Designing an antibody Fv against the BAZ1A bromodomain

The binder covers a loop-rich surface of the BAZ1A bromodomain (UniProt Q9NRL2), where a tryptophan, an isoleucine and prolines lie among polar and charged side chains. All structures and outcomes here are computed predictions, untested by experiment.

Target sequence: GGVHELSAFEQLVVELVRHDDSWPFLKLVSKIQVPDYYDIIKKPIALNIIREKVNKCEYKLASEFIDDIELMFSNCFEYNPRNTSEAKAGTRLQAFFHIQAQKL

Starting design: VH: QVQLVESGGGVVQPGRSLRLSCAASGFTFSSYAMHWVRQAPGKGLEWVAVISYEGSDKYSVDSVKGRFTISRDNSKNTLFLQMNSLRAEDTAVYYCARIPYWSRGTYFDPWGQGTTVTVSS VL: QSVLTQPPSVSAAPGQKVTISCSGSSSNIGNEYVSWYQQLPGTAPKLLIYENNKRPSGIPDRFSGSKSGTSTTLGITGLQTGDEADYYCATWDDSLSGYVFGGGTKLTVL

Structure prediction before any mutation:
Amino acid sequence: GGVHELSAFEQLVVELVRHDDSWPFLKLVSKIQVPDYYDIIKKPIALNIIREKVNKCEYKLASEFIDDIELMFSNCFEYNPRNTSEAKAGTRLQAFFHIQAQKL
Amino acid sequence: QVQLVESGGGVVQPGRSLRLSCAASGFTFSSYAMHWVRQAPGKGLEWVAVISYEGSDKYSVDSVKGRFTISRDNSKNTLFLQMNSLRAEDTAVYYCARIPYWSRGTYFDPWGQGTTVTVSS
Amino acid sequence: QSVLTQPPSVSAAPGQKVTISCSGSSSNIGNEYVSWYQQLPGTAPKLLIYENNKRPSGIPDRFSGSKSGTSTTLGITGLQTGDEADYYCATWDDSLSGYVFGGGTKLTVL
């Protein structure tokens, strides 16, 4: 992407971060807080990392950006049972993301 | 009927060692990270250490690092705290506690009844 | 000095309402779920509130929790003499990479 596309990625990430259900996704999960997380999740990713990749122009295609966001949700659903607050937040934020991503 | 029962507390002189045990029952012990939390007389609660469900990852607060070692034996459903080079400020009731198996481990449930460690001359 | 600040004591008459505050920062309460614990005299802590405002099974609805910004509040209505206890807030602190507890609040029911 060009400058216009990178601005769109930044705007989308800002909207995700501002969403009430972003709290499980803001930073990488702490191994001290959740000691077994990295035994299960091998490709960790979070909104702060994605935002940094946008700022460093590391996404060449919109599909690469979308793939990182979808990986973030996939990790949440893989680690967390359906009935947890984390999984419910992930479901709602992912739905919001799908709506916002139509603008790309 | 989830239950945690601590033992191994006692009165010891500064510089000595104690080993605490926590017997677990009523749940699949090997599926949970386990914690130690302590409470000095008349004081509040202080988190001490955590061990991962399989026992390979261990973390403790700076004040006990190098002196206390958390460990577990999943075949015996038992959590341990090896306390070396004990100091007067380690005097406390020691509780073992579980965080339910969710991302972000946000609360302790259940707690054991505690075992008392007194470090004095 | 506790990372989370609670009043040292509160009191109220049976049947009344009391609130217990707990103040933190963006490294803890601001971005993490809060839990509350009741410690009756001579006993171990017991979970009272989790995920800011949820009650585990067996905790009556006269106990409530709320969170706003970097502060959280435990509410207790219909006070009973059996509620006389120490109450602790707790959360994860990202900057310390550890769990932190408030200093505790002693509730006296007069």

Numbering runs sequentially along each chain, without an antibody numbering scheme. Binder residues are marked VH or VL, and unmarked residues belong to the target.

1. Problem: How does the starting design respond to VH tryptophan 102 to tyrosine (CDR-H3) with VL asparagine 31 to tyrosine (CDR-L1)? Solution: The pair is predicted to be tolerated, without gain, and the start is kept. VH Trp102 rests on Pro81 and Thr84, whereas the smaller tyrosine only grazes Asn80 and Thr84. VL Tyr31 makes fuller contact with Leu26, possibly compensating.

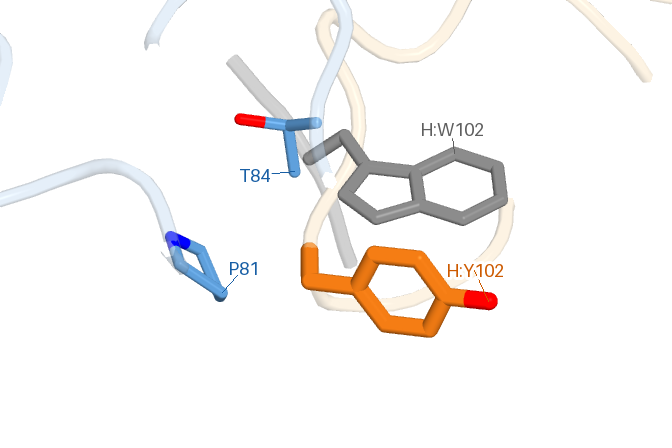
VH tryptophan 102 to tyrosine near Pro81 and Thr84, with the old side chain gray, the new one orange and target residues blue. Throughout, dashed lines are the polar contacts of just the one model drawn; the text counts only contacts that most of the models share.

2. Problem: What if VH tryptophan 102 to tyrosine comes with VH valine 50 to tyrosine (CDR-H2)? Solution: The variant ranks about the same and is set aside. VH Tyr50 reaches further than valine, hydrogen-bonding to the Lys31 backbone and lying against Ile32. However, VH Tyr102 only brushes the target, and VL Glu51 loses its hydrogen bond to Ser85.

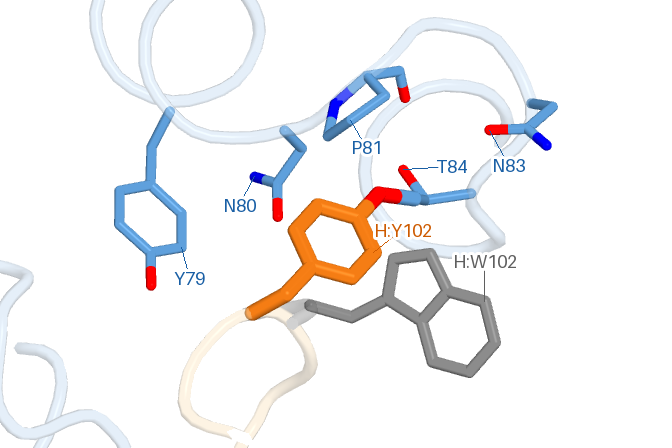
VH tryptophan 102 to tyrosine near Tyr79, Pro81 and Thr84.

3. Problem: How does VH tryptophan 102 to tyrosine fare with VL tyrosine 33 to tryptophan (CDR-L1)? Solution: This pair is predicted to be advantageous and gives the best design so far. The broader VL ring keeps Trp23 and Ser85 and adds Glu86, while VH Tyr102 holds Thr84 but gives up Pro81. The added surface may help, although neither edit is tested alone.

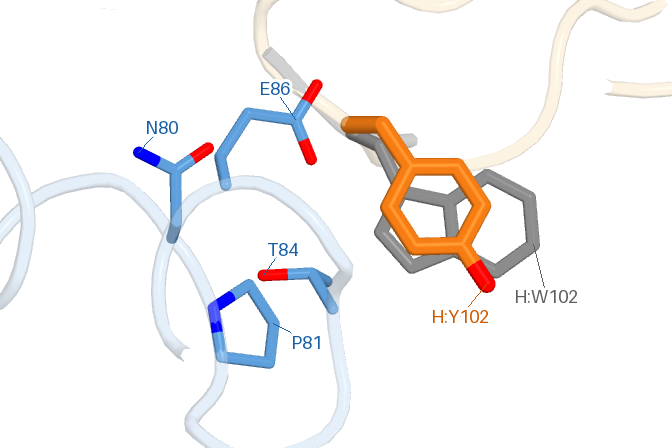
VH tryptophan 102 to tyrosine beside Asn80, Pro81, Thr84 and Glu86.

4. Problem: What follows from VH serine 103 to alanine (CDR-H3) with VL tryptophan 33 to tyrosine? Solution: The ranking hardly moves, and neither edit is kept. Alanine lacks a hydroxyl, and the serine's hydrogen bonds to Asn80 and contact with Tyr79 disappear. VL Tyr33 retains only Trp23. VH Trp47 gains contact with Ile32, but the contacts do not clearly explain why the losses cost so little.

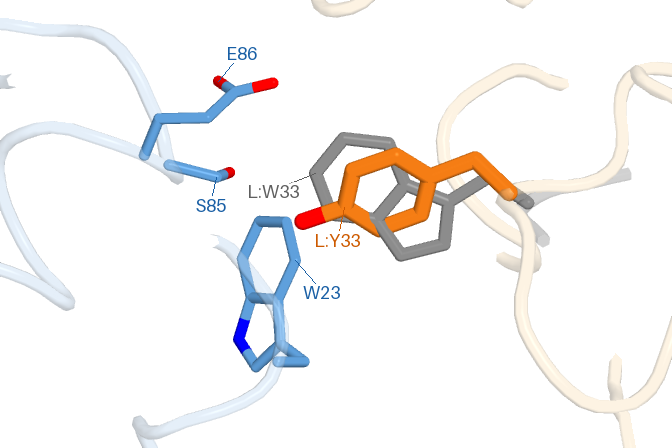
VL tryptophan 33 to tyrosine near Trp23, Ser85 and Glu86.

5. Problem: What if VL tryptophan 33 to tyrosine comes with VH tyrosine 102 to phenylalanine? Solution: The pair is predicted to diminish binding and is dropped. VL Tyr33 again lets go of Ser85 and Glu86, and the VH ring, without its hydroxyl, trades Thr84 for Pro81. Since variant 4 tolerates the same VL edit, phenylalanine is the likelier cause.

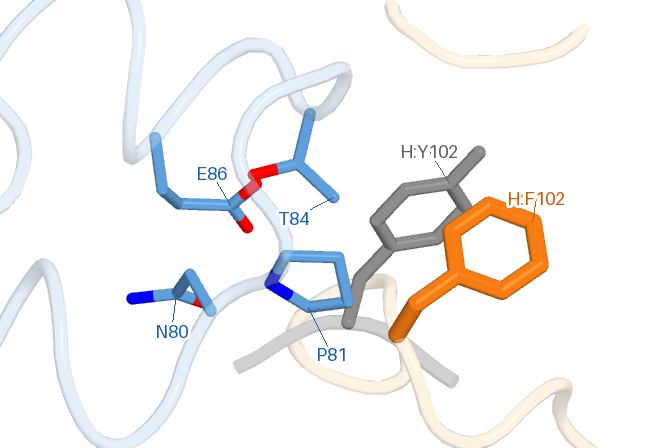
VH tyrosine 102 to phenylalanine near Asn80, Pro81, Thr84 and Glu86.

6. Problem: What is the effect of VH isoleucine 99 to lysine (CDR-H3), VL tryptophan 33 to phenylalanine and VL glycine 98 to alanine (CDR-L3)? Solution: Together they are predicted to boost binding, and all three carry forward. VH Lys99 skims Gln33, where isoleucine has no lasting contact. VL Phe33 keeps only Trp23, and VL position 98 stays off the target. These contacts do not explain the gain, though alanine, being less flexible than glycine, might steady its loop.

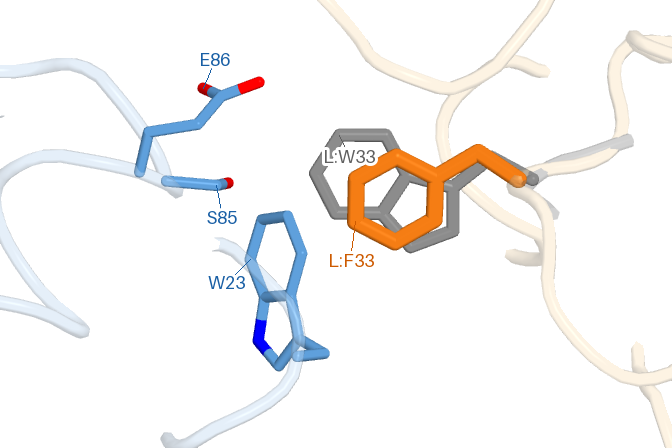
VL tryptophan 33 to phenylalanine near Trp23, Ser85 and Glu86.

7. Problem: How do VL glutamate 51 to tyrosine (CDR-L2) and VL serine 97 to aspartate (CDR-L3) fare? Solution: They rank far worse than the best design so far and are discarded. VL Tyr51 meets Trp23 and hydrogen-bonds to Glu86, and VL Asp97 settles against Ile32. However, Ser85 loses its hydrogen bonds from both VL Glu51 and VL Lys54, suggesting that the new contacts cannot replace this polar anchor.

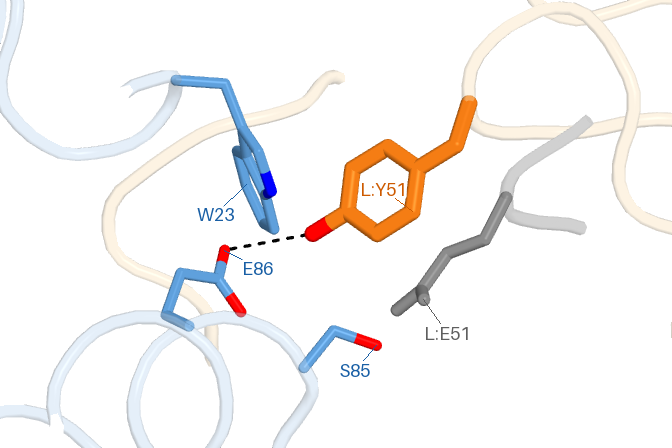
VL glutamate 51 to tyrosine near Trp23, Ser85 and Glu86.

8. Problem: What happens with VH valine 50 to tyrosine, VL glutamate 51 to asparagine and VL tyrosine 99 to asparagine (CDR-L3)? Solution: The set is predicted to be severely damaging and is not kept. The original residues respectively touch Pro35, hydrogen-bond to Ser85 and hydrogen-bond to the Gln33 backbone. The variant cannot be placed reliably on the target, so its contacts are unknown and no single edit can be blamed.

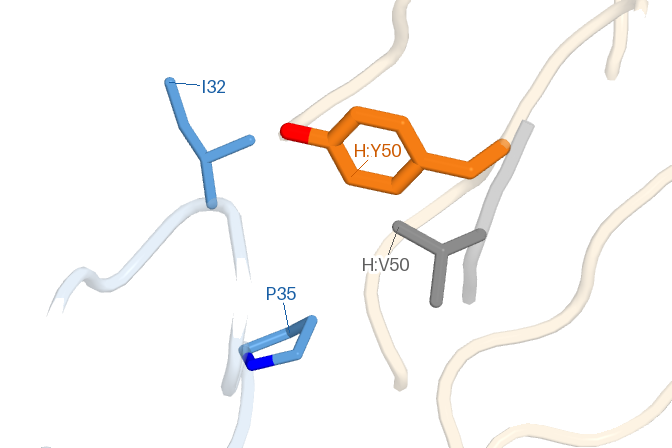
VH valine 50 to tyrosine with Ile32 and Pro35.

9. Problem: What comes of VL phenylalanine 33 to tyrosine with VL alanine 98 to glycine? Solution: The variant ranks far worse, so both edits are dropped. VL Phe33 leans on Trp23 and VL Ala98 has no lasting contact, but no dependable arrangement emerges for their replacements. Both restored residues are accommodated in earlier designs, so their effect may depend on context, perhaps on VH Lys99.

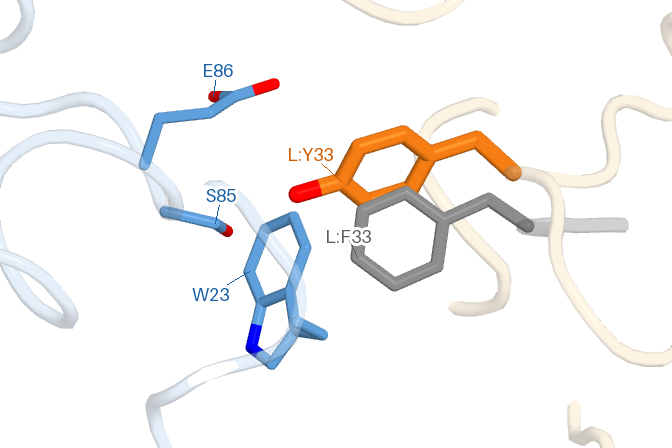
VL phenylalanine 33 to tyrosine with Trp23, Ser85 and Glu86.

10. Problem: How do VH serine 31 to arginine (CDR-H1), VH serine 56 to lysine (CDR-H2) and VL serine 97 to aspartate fare? Solution: This variant ranks better and becomes the best design so far. Where VL Ser97 only grazes Ile32, aspartate rests against it and hydrogen-bonds to Ser30. Neither new VH residue holds the target steadily, though their positive charge may suit the acidic Asp36 and Asp39 from a distance. Credit remains shared, but the result points to VL Tyr51 as the likelier liability in variant 7.

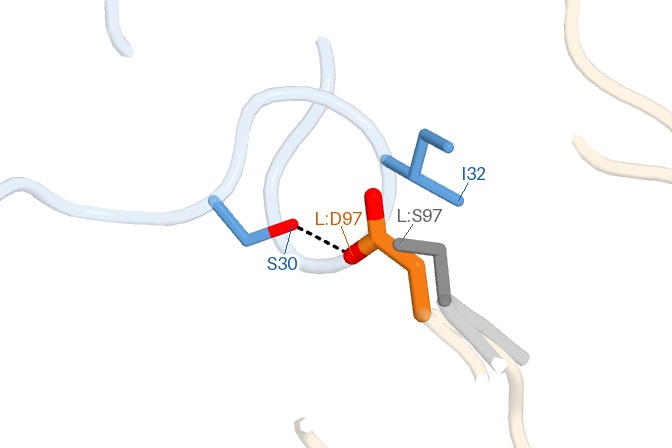
VL serine 97 to aspartate near Ser30 and Ile32.

11. Problem: What does VH arginine 31 to serine do alone? Solution: It is predicted to be tolerated, with no gain, so arginine stays. Neither side chain has a lasting target contact. Although some contacts shift elsewhere, arginine appears unnecessary for the previous improvement.

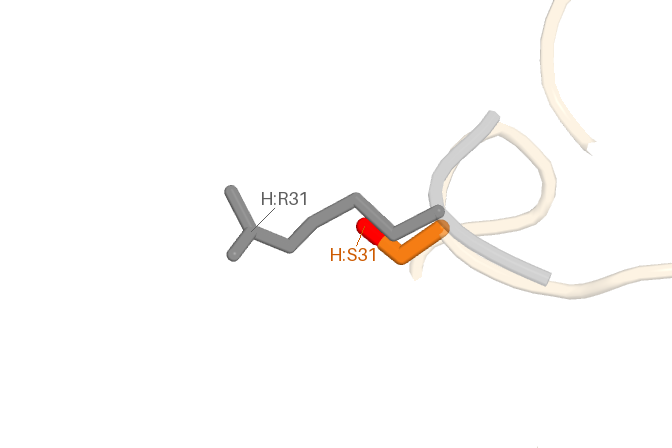
VH arginine 31 to serine, with no target residue close enough to draw.

12. Problem: What about VH glutamate 54 to serine (CDR-H2)? Solution: The ranking is essentially unchanged, and glutamate remains. It makes no steady contact, while serine lightly touches Asp36 and Asp39. Removing an acid near these aspartates could ease repulsion, but any such benefit seems negligible.

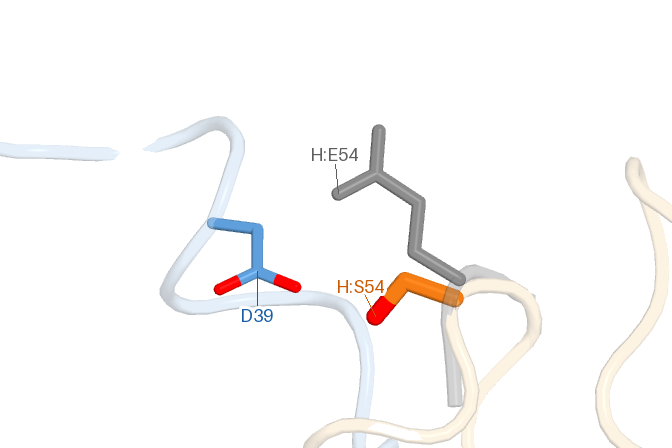
VH glutamate 54 to serine near Asp39.

13. Problem: What results from VH serine 52 to glutamate with VH aspartate 57 to tryptophan, both in CDR-H2? Solution: The pair ranks level with the best design so far and is not adopted. VH Glu52 touches Pro35 as serine does. VH Trp57 removes a negative charge near Asp39 and spreads over Lys31, Ile32 and Pro35. Meanwhile VH Val50 loses Pro35 and VH Tyr59 loses Lys31, so the large ring may merely take over its neighbours' work.

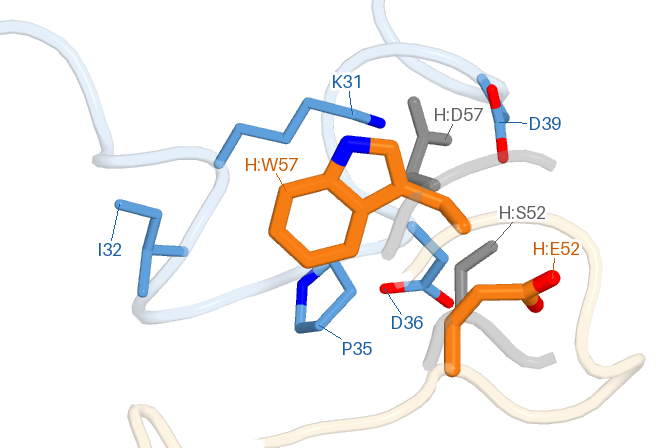
VH aspartate 57 to tryptophan and VH serine 52 to glutamate near Lys31, Ile32, Pro35, Asp36 and Asp39.

14. Problem: How do VH glycine 105 to alanine (CDR-H3) and VL glutamate 32 to histidine (CDR-L1) fare? Solution: They are predicted to be tolerated but bring no gain and are left behind. VL His32 loses the glutamate's hydrogen bond to Gln33, and VH Ala105 brushes Gln33 as well as Glu86. A new hydrogen bond from VH Tyr53 to Tyr79 may offset the loss.

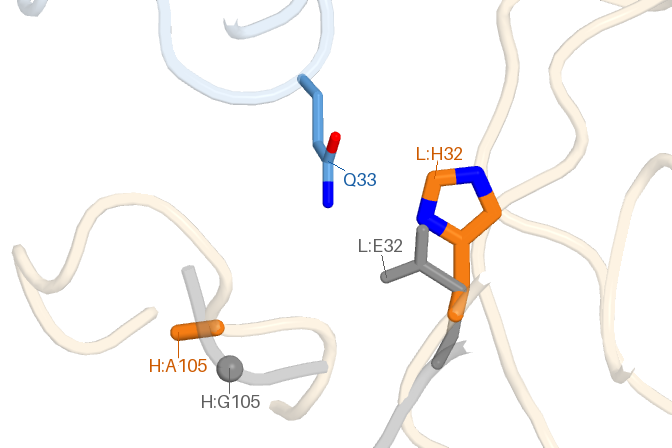
VH glycine 105 to alanine and VL glutamate 32 to histidine near Gln33.

15. Problem: What follows from VH arginine 31 to serine, VH lysine 56 to serine and VH proline 110 to tyrosine (CDR-H3)? Solution: The combination is predicted to diminish binding and is rejected. VH Ser56 grazes Asp39, and otherwise these positions stay off the target. Elsewhere, VH Tyr101 loses its backbone hydrogen bond to Tyr79, VH Tyr102 loses Thr84 and VH Val50 loses Pro35. Since the VH position 31 edit is neutral alone, the lysine's charge or the proline's rigidity may matter indirectly.

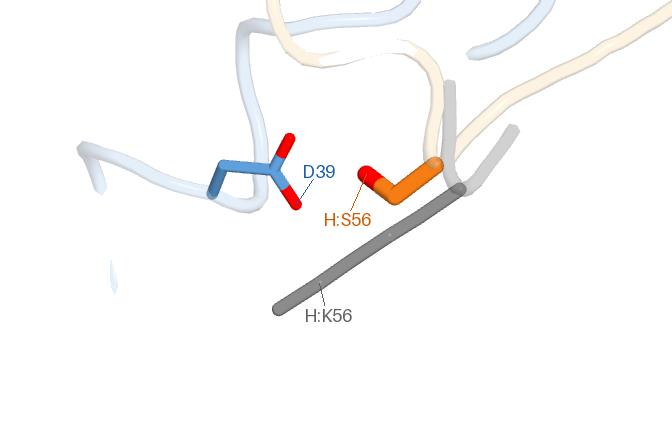
VH lysine 56 to serine near Asp39.

The best design overall is variant 10, which ranks far better than the start and has a moderately confident predicted interface. It carries VH Arg31, VH Lys56, VH Lys99, VH Tyr102, VL Phe33, VL Asp97 and VL Ala98.

Final design: VH: QVQLVESGGGVVQPGRSLRLSCAASGFTFSRYAMHWVRQAPGKGLEWVAVISYEGKDKYSVDSVKGRFTISRDNSKNTLFLQMNSLRAEDTAVYYCARKPYYSRGTYFDPWGQGTTVTVSS VL: QSVLTQPPSVSAAPGQKVTISCSGSSSNIGNEFVSWYQQLPGTAPKLLIYENNKRPSGIPDRFSGSKSGTSTTLGITGLQTGDEADYYCATWDDSLDAYVFGGGTKLTVL

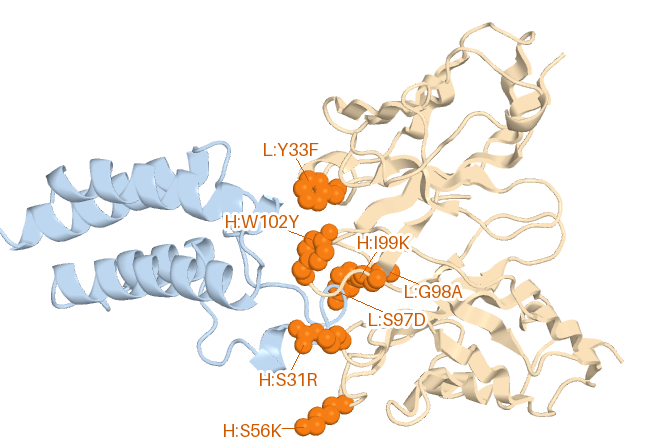
The final complex, with the target pale blue, the binder pale orange and side chains that differ from the start as orange spheres.

The predictions favor aromatic cover over the target loop from Lys31 to Asp36, supplied by VH Tyr53, VH Tyr59, VL Trp92 and VL Tyr99. They also favor VL Phe33 against Trp23 and VH Tyr102 against Pro81 and Thr84, although both arrive alongside other edits. VH Tyr101 lies against Ile40, and the long VH Arg104 bridges the Pro24 backbone and Glu86.

Around these, the favored design has charged partners: VL Glu51 and VL Lys54 for Ser85, VL Asp94 for Lys27 and VL Asp97 for Ser30. The predictions disfavor the combinations that replace VL Glu51, restore VL Tyr33 with VL Gly98, pair VH Phe102 with VL Tyr33, or remove VH Lys56 and VH Pro110 together. Extra bulk in CDR-H2 adds local contacts without a predicted gain.